# Side-chain replacements in a minibinder against a crustacean transmembrane protein 256 homolog

The binder covered a mostly helical surface on the transmembrane protein 256 homolog from Crustacea. A stretch of leucines and aromatic residues ran through the middle of this site, with arginines at one end and arginines and a lysine at the other.

Target sequence: MDAVEATKKFVGSYVQSAIGIFSSSSASTSNPVAKIEQELVLQAKSKADLAVNEMQKMARVGHPVLRLAGLSGAAAVILGAYGAHAFLKKEDVTNEFKQVFETANKYHFLHSIALLGVPLCRRPQLTGTLLILGTLIFSGTCYYYALTEERWIRKYTPYGGFLLIFGWLSMAL

Starting binder, 70 residues: DELSDEAEELLLSLMFKMMRKYGKAWDKVEKKAEKLRKKVEKNGGGSEEERAAAEAEIDAMETPVAQAAM

Structure prediction before any mutation:
Amino acid sequence: MDAVEATKKFVGSYVQSAIGIFSSSSASTSNPVAKIEQELVLQAKSKADLAVNEMQKMARVGHPVLRLAGLSGAAAVILGAYGAHAFLKKEDVTNEFKQVFETANKYHFLHSIALLGVPLCRRPQLTGTLLILGTLIFSGTCYYYALTEERWIRKYTPYGGFLLIFGWLSMAL
Amino acid sequence: DELSDEAEELLLSLMFKMMRKYGKAWDKVEKKAEKLRKKVEKNGGGSEEERAAAEAEIDAMETPVAQAAM
């Protein structure tokens, strides 16, 4: 159970306990004040349940994306270290491919960081899918192009770019 | 929220429209590249210098299309 889910259960439990204590003090159903108090308690409980459900929905989507962001970020750091200590020092590789590798690594890392914000989005499944797929296609094809110099892959990189652009725009929905 | 759902549909529609537009632009460049390669082949395969010049011209045509999308 992650910290967000534990917090939701704690808050929900506390609110339910407080409502329960208040409700038990209203024993008579023929008292007009007691009826109003009982109705207000039921409305508060219903709103609390809705809030807990919304928080649980956000936690279900957010947890896998955050784990993926961590793994992707670590891979970006490792690939950056490879670049700095090996690939970018190769004399038989032109600056074009070194710059492509650096771009791939930069976008890979930046969008790994962007995935950390996906759980806060109004449409986290949409935004997460666009950013994940966009990162995989954009940075993946750029890494492949830089390391193999196979020109045919360049055709596919812009599709990744579109996915990333629209992933960012989807945060505004 | 019906407005938000409509905005999502418009956003995705625009994305796919731009992807199709890019695909057409790339197809046009690839057709020009194929025509140039066939022209070199008709001249008896050409010298190695002619083939290298043709591949350099093809690269010059394709690079702007790929970079413009990035």

The binder's first helix ran from target Arg122 and Arg123, across the hydrophobic stretch around Phe162 and Phe166, to Lys155. Its second helix met target Arg151 and Arg154. All structures and binding outcomes here came from computation, and none was measured. Each variant was made from the running best and compared with it.

## 1. L14T

L14T scored level with the starting design. In the first helix, binder Leu14 had rested against target Phe166, and the smaller, more polar threonine still reached that ring. The position apparently did not need a full leucine, but the starting design remained the running best.

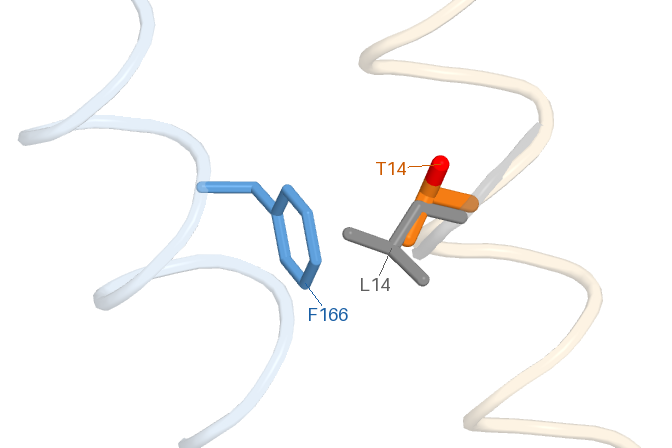
Close-up of L14T beside target Phe166, with the old side chain in gray, the new one in orange and target residues in blue. Throughout, dashed lines are the polar contacts of just the one model drawn; the discussion ignores those that don't recur across predictions.

## 2. M15R

M15R was strongly disfavored by the calculation. Binder Met15 had nestled among target Leu130, Leu163 and Phe166, whereas the arginine variant could not be placed reliably on the target. No new contacts could be read, but burying a charge among these nonpolar side chains would probably be costly.

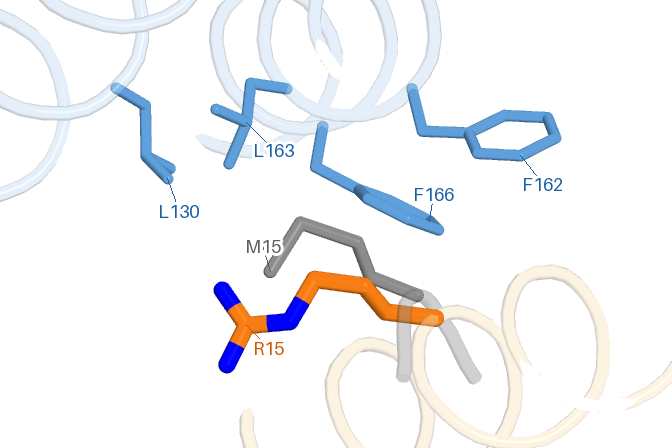
Position 15 in M15R, shown with target Leu130, Phe162, Leu163 and Phe166.

## 3. E62Y

E62Y made no appreciable difference in silico and was not retained. In the second helix, binder Glu62 had formed a salt bridge with target Arg154. Tyrosine lay against that arginine instead, and binder Trp26 also came into contact with it. These contacts may have offset the missing bridge and other losses, including the hydrogen bond from binder Thr63 to Arg154.

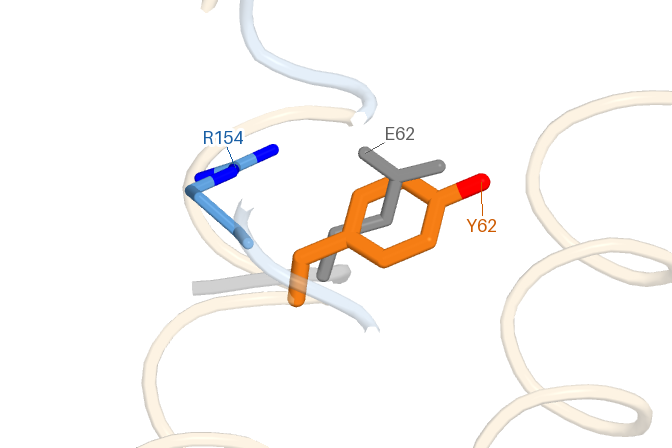
The E62Y replacement next to target Arg154.

## 4. T63S

With T63S, predicted binding was essentially unchanged. Serine preserved the hydrogen bond that binder Thr63 had made to target Arg154, suggesting that threonine's methyl group contributed little. Threonine stayed in the running best.

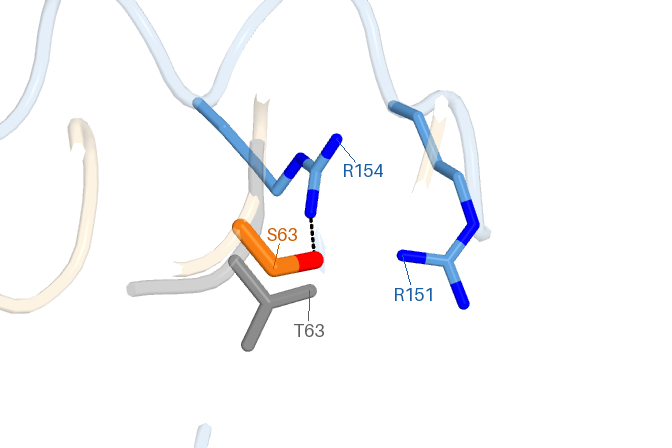
T63S, drawn with target Arg151 and Arg154.

## 5. M19F

M19F was a better predicted binder than the starting design. Like the methionine before it, binder Phe19 sat against target Tyr159, Phe162 and Leu163. Its flat, more rigid side chain plausibly fitted this partly aromatic patch more closely. Elsewhere, binder Ala66 reached target Arg154, Ala69 reached Gly161, and Tyr22 settled against Lys155. This variant became the running best.

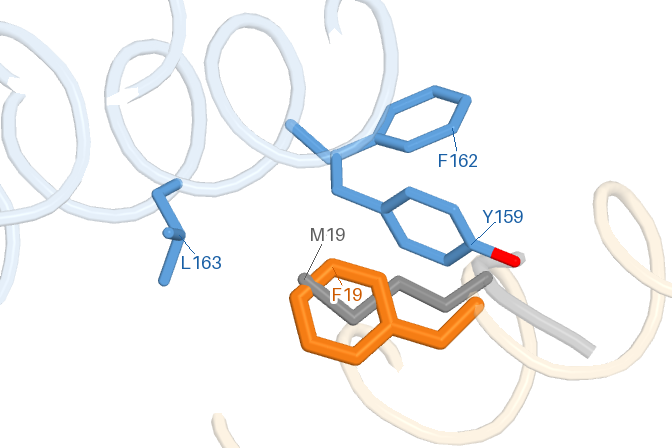
M19F among target Tyr159, Phe162 and Leu163.

## 6. Y22E

Y22E outperformed the running best in silico. Binder Tyr22 had hydrogen-bonded to the backbone of target Lys155 and lain against that residue, Pro158, Tyr159 and Phe162. Glutamate kept only the contacts with Pro158 and Tyr159.

However, binder Gly23 gained a backbone hydrogen bond to target Tyr159, and binder Glu30 formed a salt bridge with Lys155. Removing the bulky ring may have let the helix settle differently, and the added negative charge may have suited this basic end of the site. The design carrying M19F/Y22E became the running best.

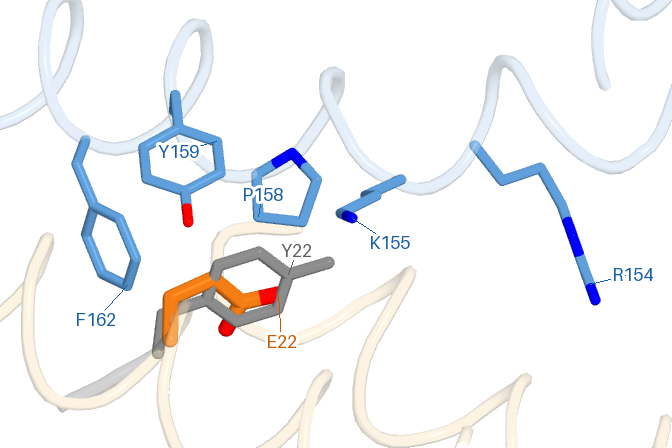
Y22E and the surrounding target residues Arg154, Lys155, Pro158, Tyr159 and Phe162.

## 7. E30L

E30L scored far below the running best. Leucine could not maintain the salt bridge between binder Glu30 and target Lys155, and it found no lasting partner on the target. The size of the drop suggested that this newly formed charge pair was an important anchor.

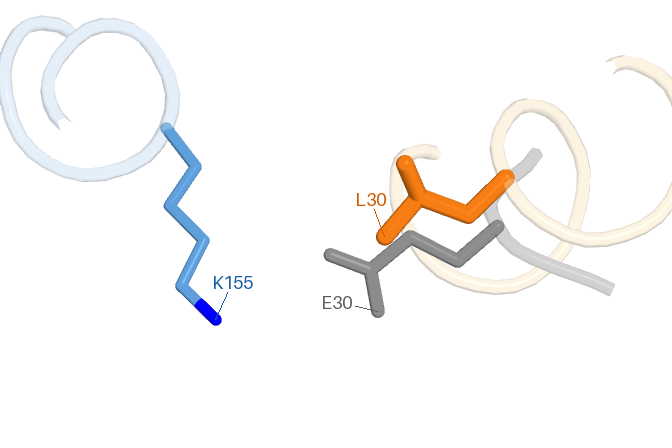
Close-up of E30L with target Lys155.

## 8. E62K

The calculation heavily disfavored E62K. Binder Glu62 had paired with target Arg154, and with lysine in its place no dependable bound arrangement emerged. Neutral tyrosine had been tolerated in the earlier background, so repulsion between lysine and the target's arginines seemed a likelier cause than loss of the salt bridge alone.

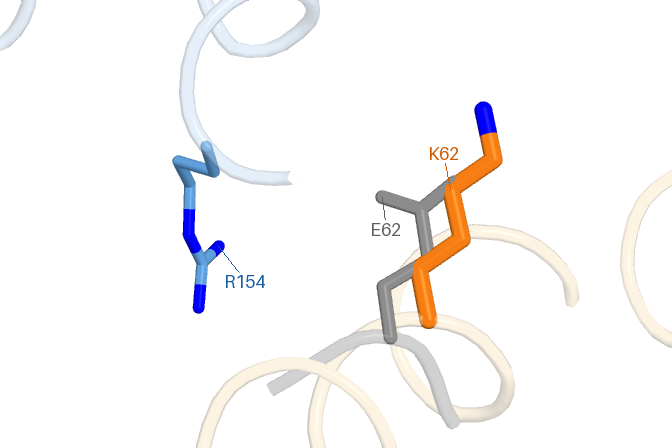
The E62K replacement, shown with target Arg154.

## 9. E8K

E8K was a much poorer predicted binder. Binder Glu8 had formed a salt bridge with target Arg123 while also lying against Leu126 and Leu173. Lysine held none of these contacts. Binder Ser4 lost its hydrogen bonds to Arg123 too, and Asp5 lost its salt bridge there. Reversing the charge appeared to loosen the whole beginning of the first helix from this arginine.

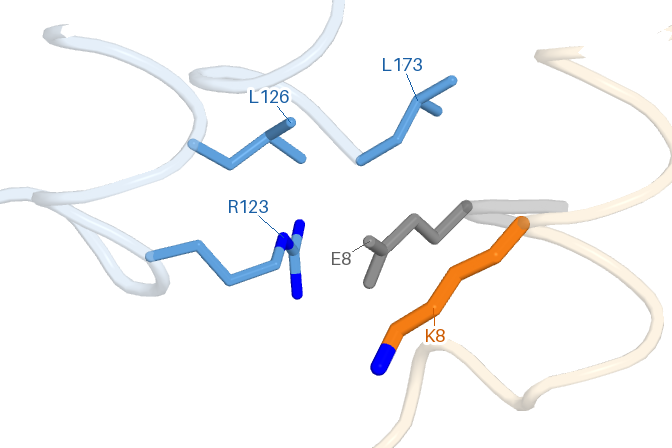
E8K alongside target Arg123, Leu126 and Leu173.

## 10. M15Q

M15Q underperformed by a wide margin in silico. Glutamine still touched target Phe166 but gave up the contacts that binder Met15 had made with Leu130 and Leu163. It is uncharged and close to methionine in size, so its polar amide was the probable liability. Together with M15R, this pointed to a need for a nonpolar side chain here.

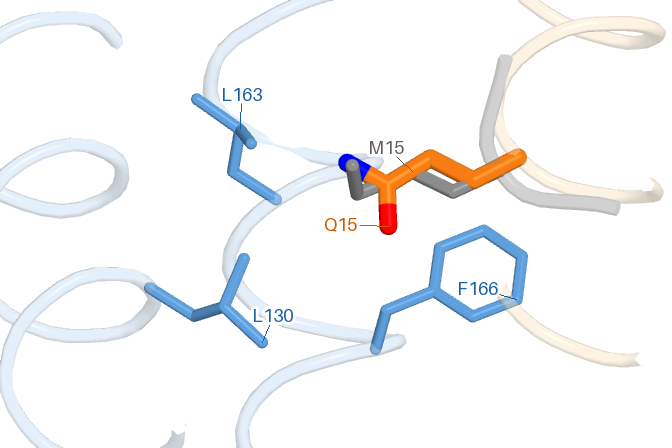
M15Q with target Leu130, Leu163 and Phe166.

## 11. F19W

F19W fell well short of the running best in the calculation. Tryptophan retained the contacts of binder Phe19 with target Tyr159 and Leu163 but lost Phe162. Farther away, the salt bridge from binder Asp5 to target Arg123 disappeared, as did the contact of binder Leu11 with target Ser170. The larger indole may have overfilled a space that accommodated methionine and phenylalanine, shifting the helix.

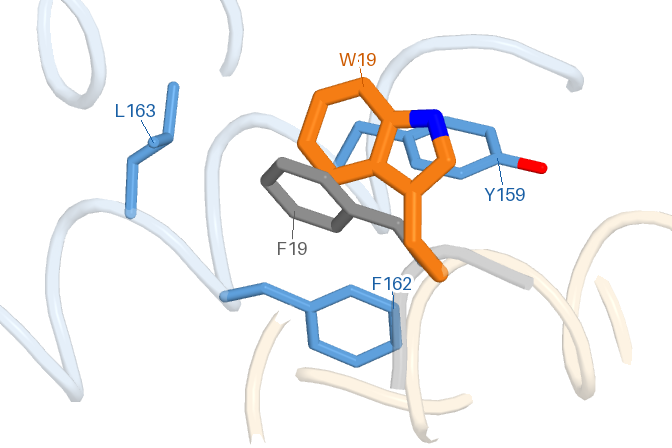
F19W in relation to target Tyr159, Phe162 and Leu163.

## 12. E30D

E30D scored about the same as the running best. Although shorter than glutamate, aspartate still formed the salt bridge with target Lys155, and binder Trp26 gained a hydrogen bond to that lysine's backbone. Set beside E30L, this suggested that negative charge mattered more than length. Glu30 was kept.

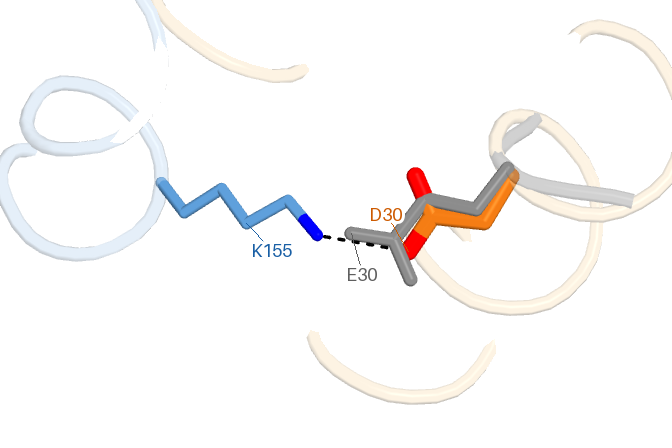
The E30D replacement beside target Lys155.

## 13. M18G

M18G was sharply disfavored in silico. Binder Met18 had spanned target Phe162 and Phe166, and the glycine variant yielded no trustworthy model of the complex. Glycine offers no side chain to cover those rings and also tends to destabilize helices. Either effect could have contributed.

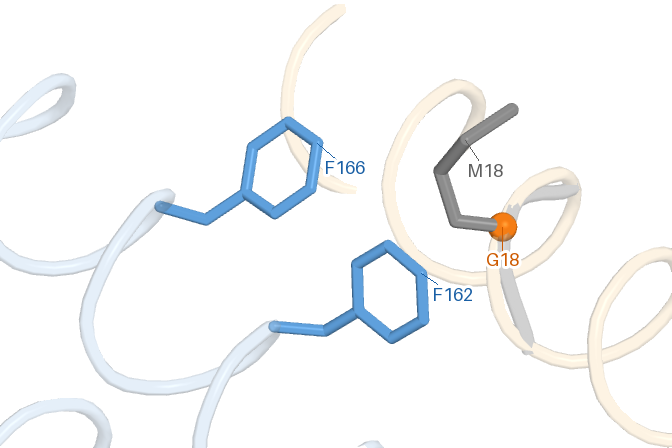
Position 18 in M18G, with target Phe162 and Phe166.

## 14. G23D

The calculation neither favored nor disfavored G23D. The backbone hydrogen bond from binder position 23 to target Tyr159 survived, consistent with an interaction that does not depend on a particular side chain. Binder Trp26 again gained a hydrogen bond to the backbone of target Lys155, without evident benefit. The running best kept its glycine.

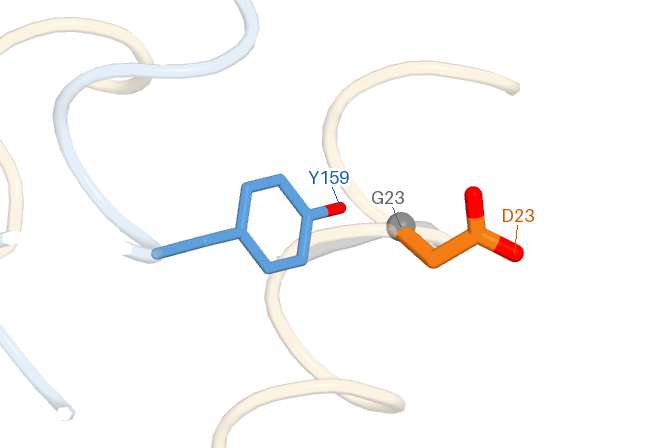
G23D next to target Tyr159.

## 15. E62D

E62D scored far below the running best. Binder Asp62 preserved the salt bridge to target Arg154 and added one to Arg151. Its neighbors, however, let go of Arg154: binder Asp59 lost its salt bridge, Thr63 its hydrogen bond and Ala66 its contact.

The shorter side chain may have drawn the second helix into a less favorable position, despite new contacts from binder Val65 to target Pro158 and Phe162. Since tyrosine had been tolerated, reach may matter here more than keeping a negative charge.

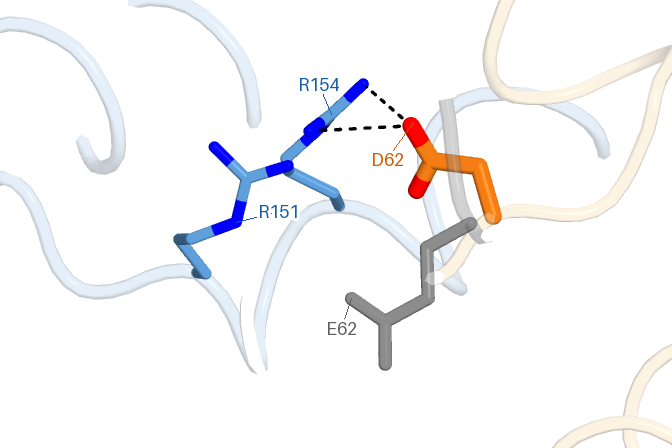
E62D shown with target Arg151 and Arg154.

## 16. W26Y

With W26Y, the design became a far poorer predicted binder. Tyrosine lay against target Lys155 just as binder Trp26 had, and the only contact lost was a distant one, between binder Glu8 and target Leu173. The broader indole may cover the lysine better, but the contacts did not explain so large a drop.

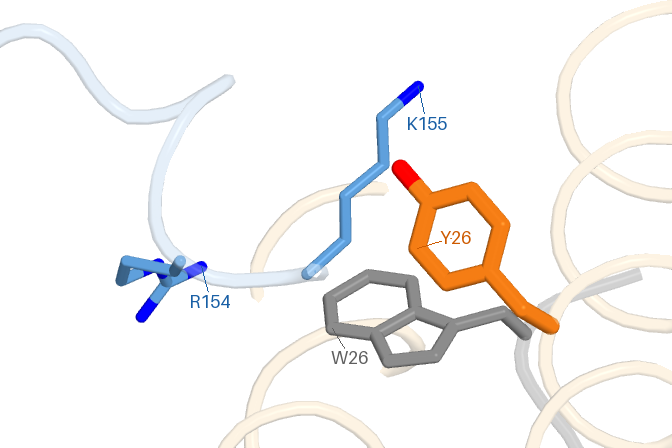
Close-up of W26Y with target Arg154 and Lys155.

## The final design

The best design overall was variant 6, carrying M19F/Y22E. It scored far above the starting design, and its interface was predicted with confidence.

Final binder sequence: DELSDEAEELLLSLMFKMFRKEGKAWDKVEKKAEKLRKKVEKNGGGSEEERAAAEAEIDAMETPVAQAAM

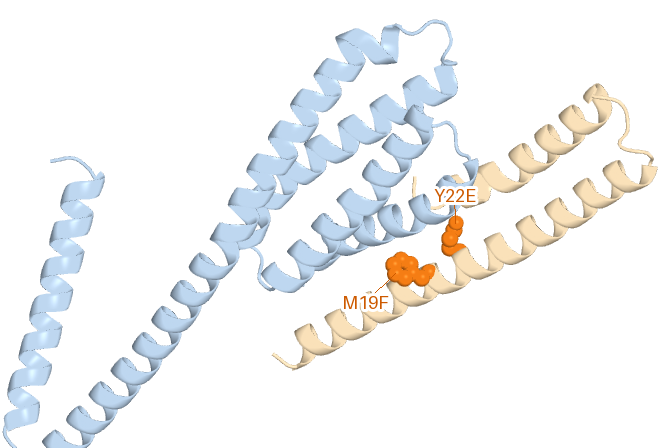
The whole final complex, with the target in pale blue, the binder in pale orange and the side chains changed by M19F/Y22E as orange spheres.

## What this target wants from a binder

In the middle of the site, the predictions favor nonpolar side chains of well-matched size. Binder Met15 covers target Leu130, Leu163 and Phe166, Met18 spans Phe162 and Phe166, and Phe19 meets Tyr159, Phe162 and Leu163. The calculations argue against polar or charged residues at 15, glycine at 18 and tryptophan at 19. Binder Leu11 also lies in this stretch but was not varied.

At the basic ends, the predictions favor acidic partners: binder Glu8 for target Arg123, glutamate or aspartate at 30 for Lys155, and Glu62 for Arg154. Near target Lys155, they also prefer glutamate to tyrosine at binder position 22 and tryptophan to tyrosine at 26. Lysine at 8 or 62 and leucine at 30 are best avoided, as is aspartate at 62, even though it keeps the charge.

Threonine at 14, aspartate at 23, tyrosine at 62 and serine at 63 each left predicted binding about the same, and so are plausible alternatives.